# Side-chain substitutions in a nanobody against the toxin RelE

The starting design was a 123-residue nanobody modelled against the addiction module toxin RelE from the DPANN group. All structures and binding effects described here were predicted by computation, and none was measured.

Target sequence: MKFNVIWSPKSDKQMMRLDKTIRKRIYEKVESIRNNPYNFTKRLFGMELYSLRAGDYRVIMNIRRNVMTIFIVKVGHRKEVYERLEK

Starting nanobody: AVQLQASGGGFVQPGGSLRLSCAASGFTADTVKLGWFRQAPGKEREFVSAIRWYSGRTYYADSVKGRFTISRDNSKNTVYLQMNSLRAEDTATYYCAAIVFDSGDSPRVGIYWGQGTQVTVSS

Folding the sequences together gives this model.
């Protein structure tokens, strides 16, 4: 079964600020994991969030199996993306 | 409080059409998507379609693209789902939902559910 992907307004803005090549790679990476998102992401300690690695970038997502949906909530460089992640 | 009232379900033959309506209130517009999920007996509830309230940007599950159209009427705080070319596999209880993303740096996502409306597609 394939999870649907919904991008938050914030993550949409973050994607549009990226170079076109990087943005394409991230979209492709997110598409590639829709069948098995838990196996390709890392759960963040103390949170109900998951991190997907795409080179130097990270895609932060909330995965809701009961509705077969991935909510993308933040995208950013690995050095910065984890800042201000609060429960 | 977020309030969602769905209507418009019914019985229809394969190939037919229905329009669902969802009246919504109690949220800020800039971080909200309104949409539809559905649940068939014995299955998980699944995403169907959503519209970002502020921009009007639309989203569709692969299974409904080209057949379903989501729209909104801001003057009535109402979201519509026009369902065309209906198939037996579209039979489900359809739920209106508000998907609320935090406007700050917080990664929180909330889903608020309305009551369901039954759609049955059968010969």
């Amino acid at each position: 079964m394939k999870f649907n992907v919904i991008w938050s307004p914030k993550s949409d803005k973050q994607m549009m600020r990226l170079d076109k090549t990087i943005r394409k790679r991230i979209y492709e990476k997110v598409e590639s994991i829709r069948n098995n998102p838990y196996n390709f992401t890392k759960r963040l300690f103390g949170m109900e969030l998951y991190s997907l690695r795409a080179g130097d970038y990270r895609v932060i997502m909330n995965i809701r199996r009961n509705v077969m949906t991935i909510f993308i909530v933040k995208v950013g460089h690995r050095k910065e993306v984890y800042e201000r992640l609060e429960k | 409080a977020v309030q969602l009232q769905a209507s418009g379900g019914g019985f229809v033959q394969p190939g037919g059409s229905l329009r669902l309506s969802c009246a919504a209130s109690g949220f800020t517009a800039d971080t909200v998507k309104l949409g539809w999920f559905r649940q068939a007996p014995g299955k998980e509830r699944e995403f169907v379609s959503a519209i970002r309230w502020y921009s009007g940007r639309t989203y569709y599950a692969d299974s409904v693209k080209g057949r379903f159209t989501i729209s909104r009427d801001n003057s009535k705080n109402t979201v519509y789902l026009q369902m065309n070319s209906l198939r037996a596999e579209d039979t489900a209880t359809y739920y209106c939902a508000a998907i609320v993303f935090d406007s700050g740096d917080s990664p929180r996502v909330g889903i608020y559910w309305g009551q369901g409306t039954q759609v049955t597609v059968s010969s």

Residues are numbered sequentially along each chain, without an antibody numbering scheme. The nanobody's CDR3 lay across the target's strands, gathering I99, F101, V109 and I111 around target F71, while D105 formed salt bridges with target K10 and R84. In CDR2, R52, R57 and Y59 converged on target D12, in a helix. K33 of CDR1 and framework F47 rested against target I6, and framework F37, R45 and W113 met target V67.

Each mutant was made from the best design so far, called the incumbent, and compared with it.

## D30->F

The first substitution evaluated was D30->F, and the mutant was predicted to bind more loosely than the starting design. In CDR1, the aspartate had only grazed target P9. With phenylalanine, the complex could not be modelled reliably, so the contacts left the loss unexplained. D30 stayed.

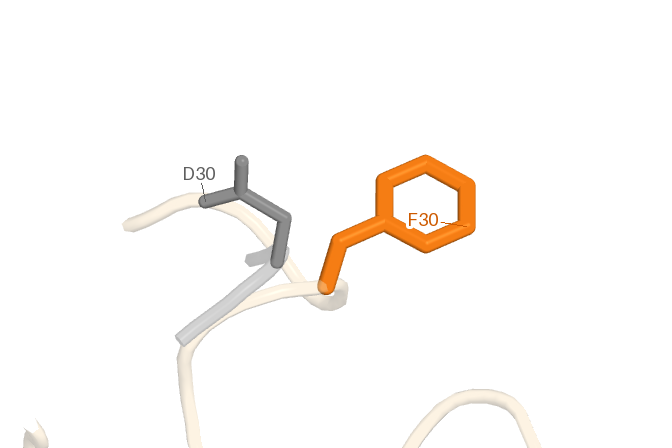
D30->F is shown with the old side chain gray and the new one orange; target residues, blue in close-ups, are too distant to appear here. Here and below, any dashes link polar atoms that lie close in one sampled model; the text follows the consensus of the predictions, so the two can differ.

## R52->T

With R52->T, the nanobody ranked above the incumbent in predicted binding. The CDR2 arginine had leaned on target P9 and formed a salt bridge with target D12, whereas threonine made no lasting target contact. Since binder R57 also paired with that aspartate, a second long, charged side chain may have cost more in crowding and desolvation than it returned. T52 was carried forward.

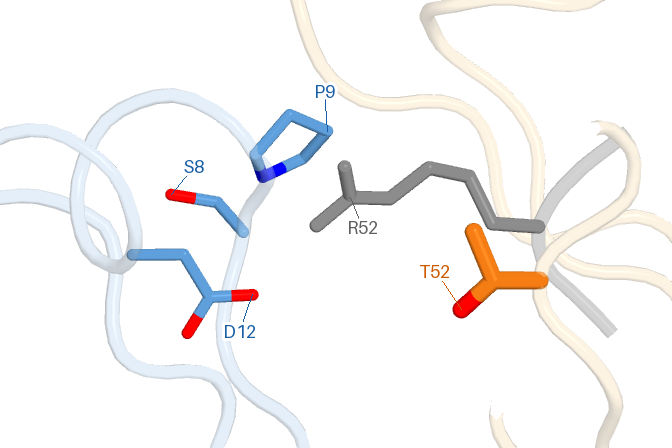
R52->T is shown with target S8, P9 and D12.

## F101->L

The bottom line on F101->L was much poorer predicted binding. The CDR3 phenylalanine had spanned target S8, P9 and F71, and the leucine mutant had no dependable placement. Leucine is also hydrophobic, which suggests that the ring's reach or flat shape mattered. F101 was retained.

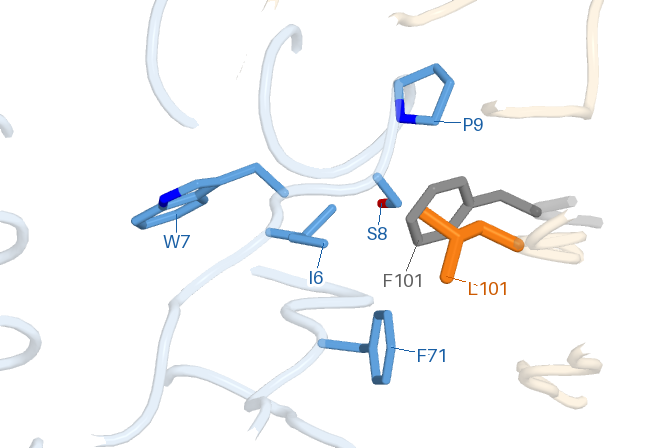
F101->L is shown with target I6, W7, S8, P9 and F71.

## D105->E

With D105->E, the modelled nanobody appeared to bind about as tightly as the incumbent. The CDR3 aspartate had formed salt bridges with target K10 and R84. Glutamate, longer by a methylene group, still lay against R84 but made neither bridge. Keeping a negative charge near this basic patch may have been enough. The incumbent kept D105.

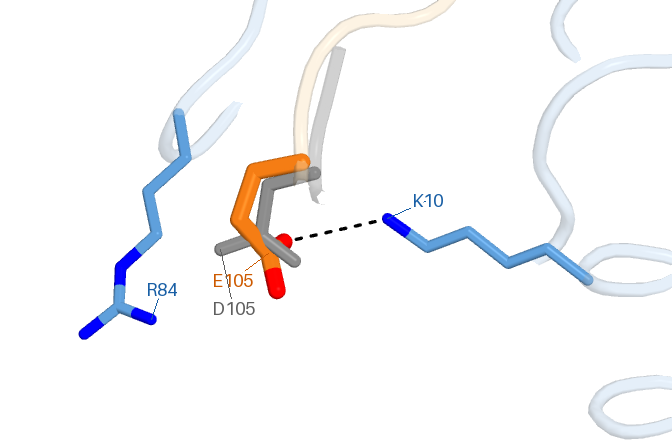
D105->E is shown with target K10 and R84.

## I111->Y

Evaluation of I111->Y gave a far looser predicted binder than the incumbent. The isoleucine belonged to the CDR3 cluster around target F71. No trustworthy arrangement emerged for tyrosine, whose larger ring and polar hydroxyl may not have fitted there. The substitution was dropped.

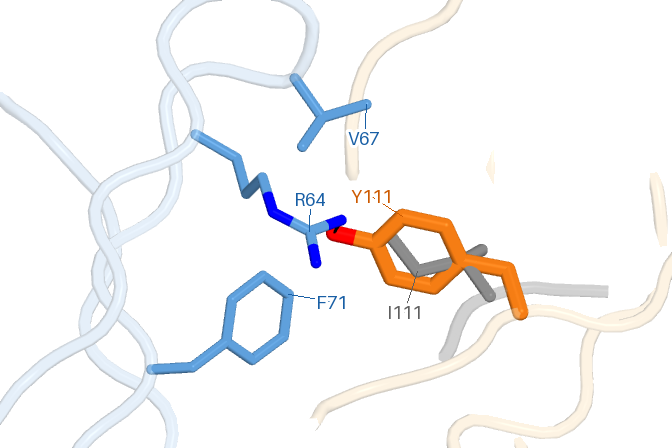
I111->Y is shown with target R64, V67 and F71.

## V109->Y

With V109->Y, the mutant ranked far below the incumbent in computed binding. This CDR3 valine had touched target F71 while its backbone hydrogen-bonded to target R64. The mutant's placement was uncertain, but a residue held by its backbone plausibly has little freedom to accommodate a bulky ring. V109 stayed.

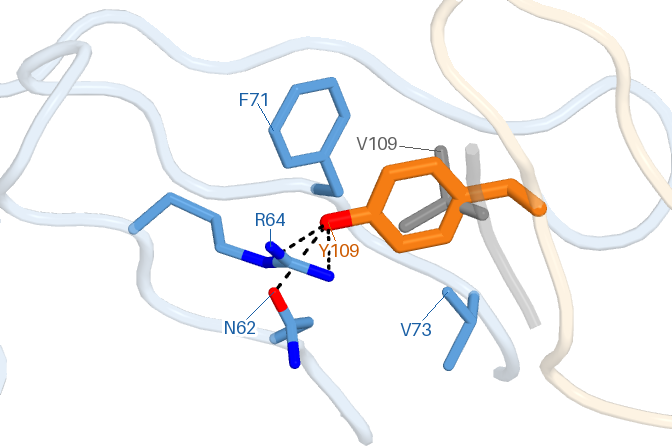
V109->Y is shown with target N62, R64, F71 and V73.

## F101->H

For F101->H, the verdict was poorer predicted binding. Histidine preserved the contacts with target S8 and P9 but lost the one with target F71. A smaller, more polar ring apparently covered only part of the surface that phenylalanine had reached, and it was not adopted.

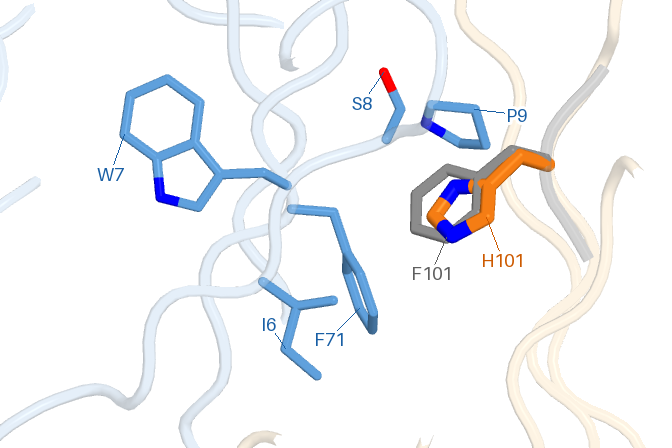
F101->H is shown with target I6, W7, S8, P9 and F71.

## T31->V

With T31->V, the nanobody appeared to bind less tightly in the prediction. The CDR1 threonine had brushed target P9, while valine, which replaces the hydroxyl with a methyl, had no persistent target contact. Elsewhere, binder R45 gained contact with target V67, and binder F101 with target V73. These changes did not explain the decline, and T31 remained.

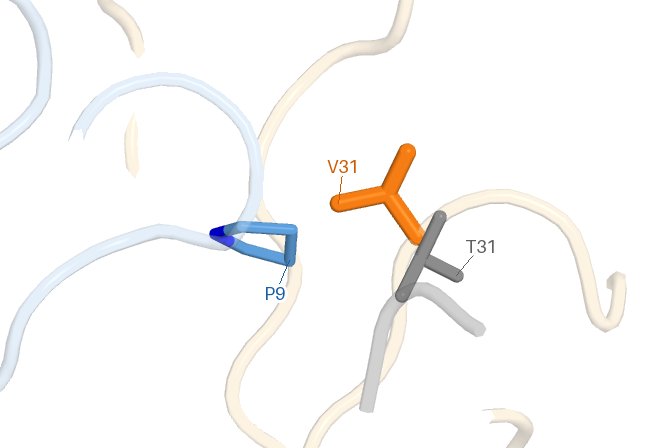
T31->V is shown with target P9.

## T52->I

When T52->I was evaluated, the result was a looser predicted binder. Threonine had made no regular contact, and isoleucine reached just far enough to skim target W7 and D12. Together with the arginine result, this suggested that the position suited a small polar side chain better than a larger one. T52 was kept.

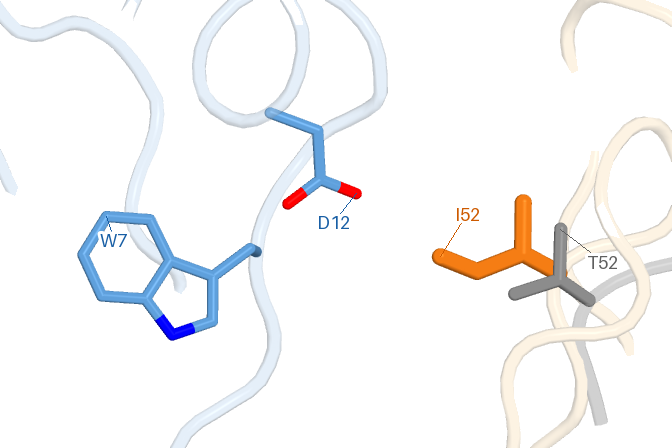
T52->I is shown with target W7 and D12.

## I99->P

With I99->P, predicted binding fell far below the incumbent's. The CDR3 isoleucine had pressed against target F71, and the mutant could not be positioned with confidence. Proline restricts the backbone and lacks an amide hydrogen, so it may have disturbed the loop's shape as well as that contact. I99 stayed.

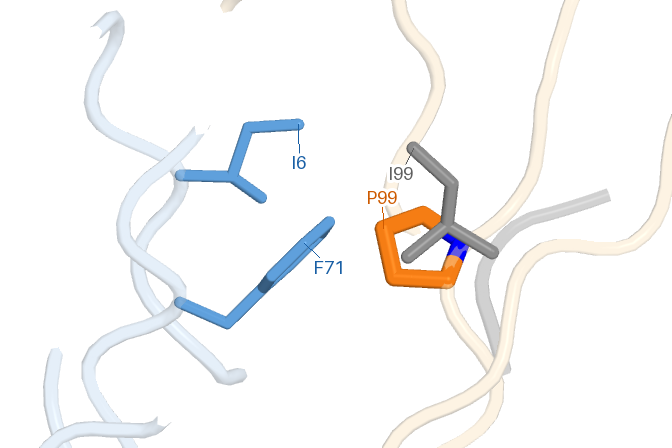
I99->P is shown with target I6 and F71.

## P107->G

The upshot of P107->G was improved predicted binding. The CDR3 proline had sat against target L49, V73 and L85, whereas glycine only brushed these and target N62. However, binder D105 gained close contact and a salt bridge with target K74. A more flexible backbone may have let the loop settle closer to that lysine. This mutant became the incumbent.

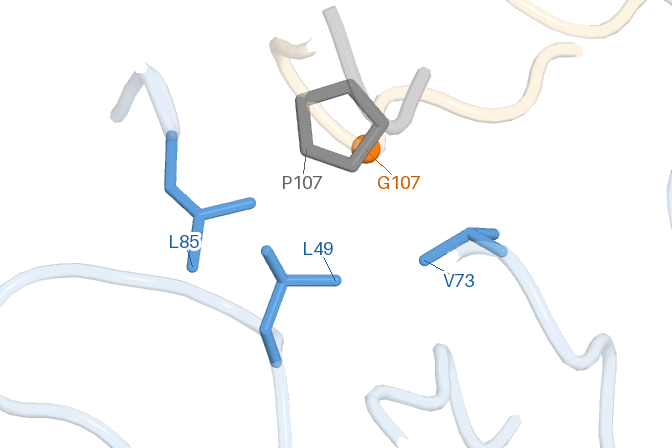
P107->G is shown with target L49, V73 and L85.

## Y54->S

With Y54->S, the nanobody was expected to bind about as tightly as before. The CDR2 tyrosine had made only glancing contact with target K13, and serine made none consistently. The ring therefore seemed to contribute little in this design, though the incumbent retained it.

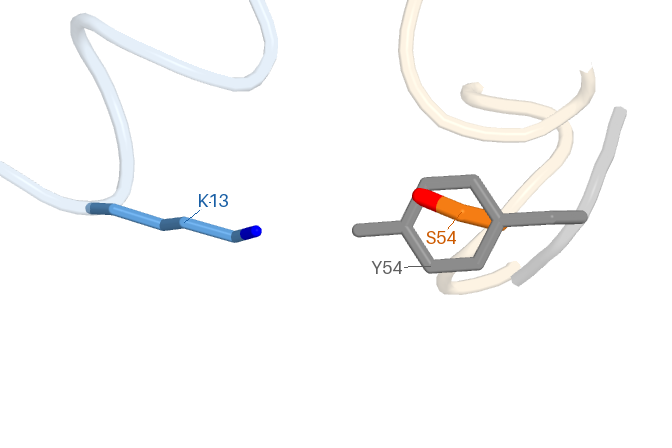
Y54->S is shown with target K13.

## V109->L

The next substitution evaluated was V109->L, and predicted binding roughly matched the incumbent's. Leucine kept valine's contacts with target N62 and F71 and the backbone hydrogen bond to target R64, and it also lay against that arginine. The site apparently tolerated an extra carbon without rewarding it. V109 remained.

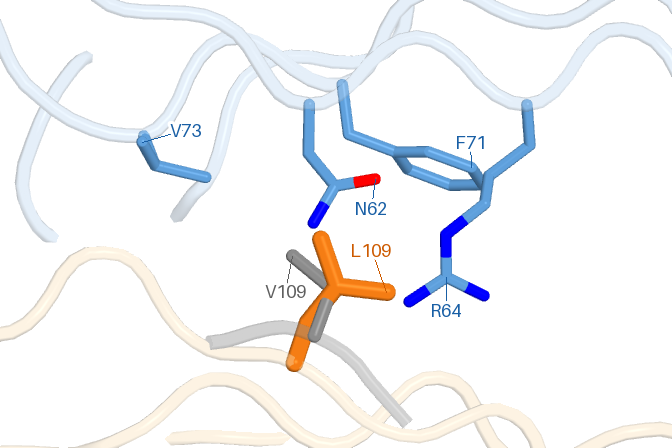
V109->L is shown with target N62, R64, F71 and V73.

## G107->D

With G107->D, the mutant ranked far below the incumbent as a predicted binder. Like glycine, aspartate lightly touched target L49, V73 and L85, but it also approached target E86. A carboxylate between hydrophobic groups and another acid was probably unfavorable. Binder D105 lost its salt bridges to target K10 and K74, and a bridge gained between binder D62 and target R34 evidently did not compensate. G107 stayed.

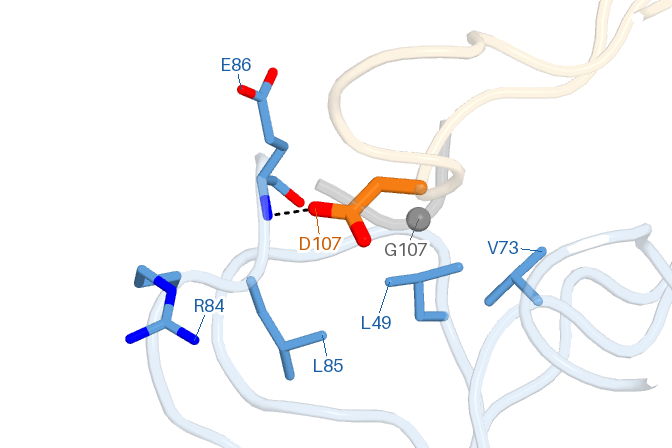
G107->D is shown with target L49, V73, R84, L85 and E86.

## K33->V

The bottom line on K33->V was greatly improved predicted binding. Both side chains at this CDR1 position contacted target I6, but valine probably matched that hydrophobic surface without the cost of burying a charge. In CDR2, T52, Y54 and R57 gained contacts with target P9, K13 and W7, respectively, although the backbone of binder G104 lost its hydrogen bond to target K10. V33 joined T52 and G107 in the incumbent.

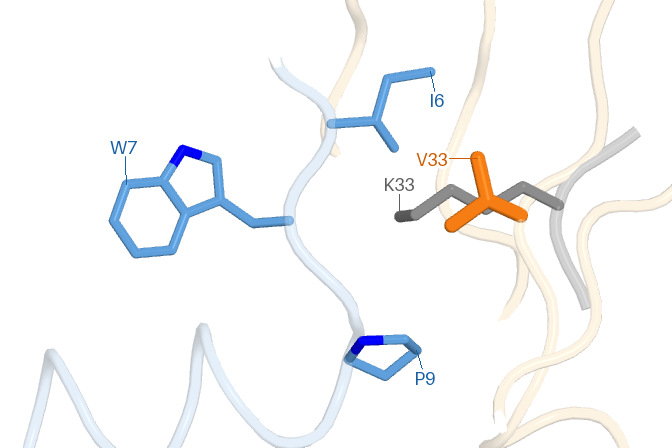
K33->V is shown with target I6, W7 and P9.

## G107->T

With G107->T, the modelled nanobody appeared to bind less tightly. Threonine sat more firmly against target L49 and V73 than glycine had. Yet binder D105 lost its salt bridge to target K74, binder S106 its backbone hydrogen bond with target E86, and binder Y54 its contact with target K13. Filling this space seemed to compromise other interactions, and G107 was kept.

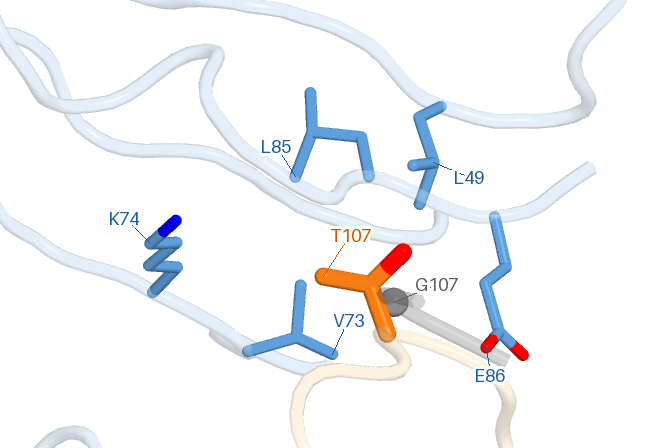
G107->T is shown with target L49, V73, K74, L85 and E86.

## A50->Y

On evaluation, A50->Y gave a looser predicted binder than the incumbent. The CDR2 alanine had scarcely reached target I6. Tyrosine lay against target V5 and I6 and hydrogen-bonded to the backbone of target V5 and W7, but the nanobody shifted. Binder T52 traded target P9 for D12, and binder V33 picked up target P9. Framework F37 and F47 lost contact with target V67 and I6, respectively, which may have outweighed the gains. A50 stayed.

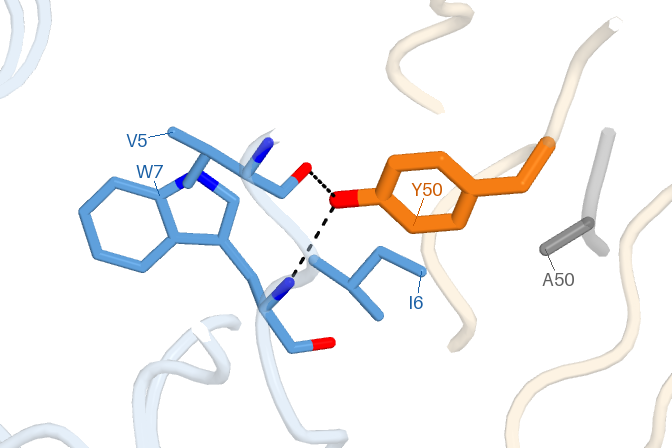
A50->Y is shown with target V5, I6 and W7.

## V109->L in the V33 background

With V109->L, now in a design carrying V33, the mutant ranked alongside the incumbent in predicted binding. Leucine again preserved valine's interactions and added packing against target R64, while binder I111 lost its own contact with that arginine. One contact may simply have replaced the other, and V109 was retained.

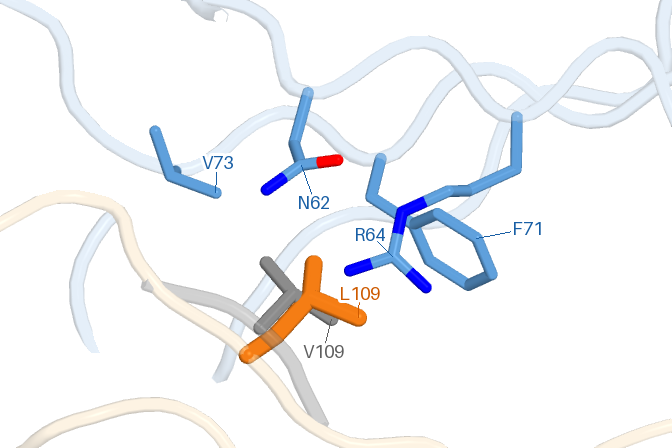
V109->L is shown with target N62, R64, F71 and V73.

## F101->N

For F101->N, the outcome was poorer predicted binding. Asparagine kept contact with target S8, F71 and V73 and added a hydrogen bond to that serine, but no longer reached target P9. Binder I111 also lost target F71, while binder V33, R45 and S103 gained contacts. The new interactions apparently could not replace a broad nonpolar ring, and F101 remained.

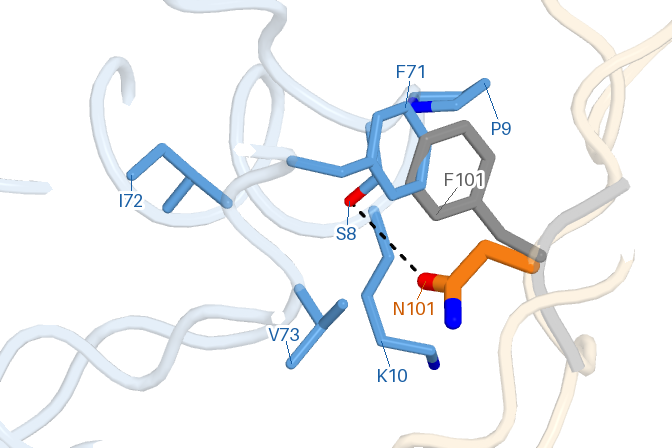
F101->N is shown with target S8, P9, K10, F71, I72 and V73.

## The resulting design and what the target favors

The best design of the series combined K33->V, R52->T and P107->G. It ranked far above the start in predicted binding, and its interface was modelled with confidence.

Final nanobody: AVQLQASGGGFVQPGGSLRLSCAASGFTADTVVLGWFRQAPGKEREFVSAITWYSGRTYYADSVKGRFTISRDNSKNTVYLQMNSLRAEDTATYYCAAIVFDSGDSGRVGIYWGQGTQVTVSS

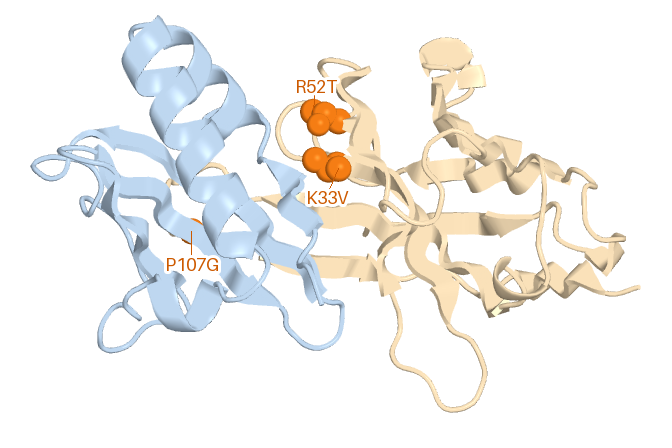
The whole final complex is shown with the target pale blue, the binder pale orange and the side chains that differ from the start as orange spheres.

The predictions favored a hydrophobic CDR3 cluster around target F71, with phenylalanine at binder position 101, isoleucine at 99 and 111, and valine or leucine at 109. Beside target I6, they strongly preferred valine to lysine at binder position 33. Binder F47 and Y59 also covered that isoleucine, while binder F37 and W113 held target V67.

Polar contacts completed the modelled interface. Binder D105 paired with target K10, K74 and R84, binder R57 with target D12, and binder S106 and R108 with target E86. Small residues did best at two further binder positions: threonine at 52 and glycine at 107.

The predictions disfavored tyrosine at binder positions 50, 109 and 111, proline at 99, aspartate at 107, every tested replacement of F101, and the more hydrophobic residues tried at 30 and 31. Extra contact at one position was a poor guide to predicted binding unless the rest of the interface was considered with it.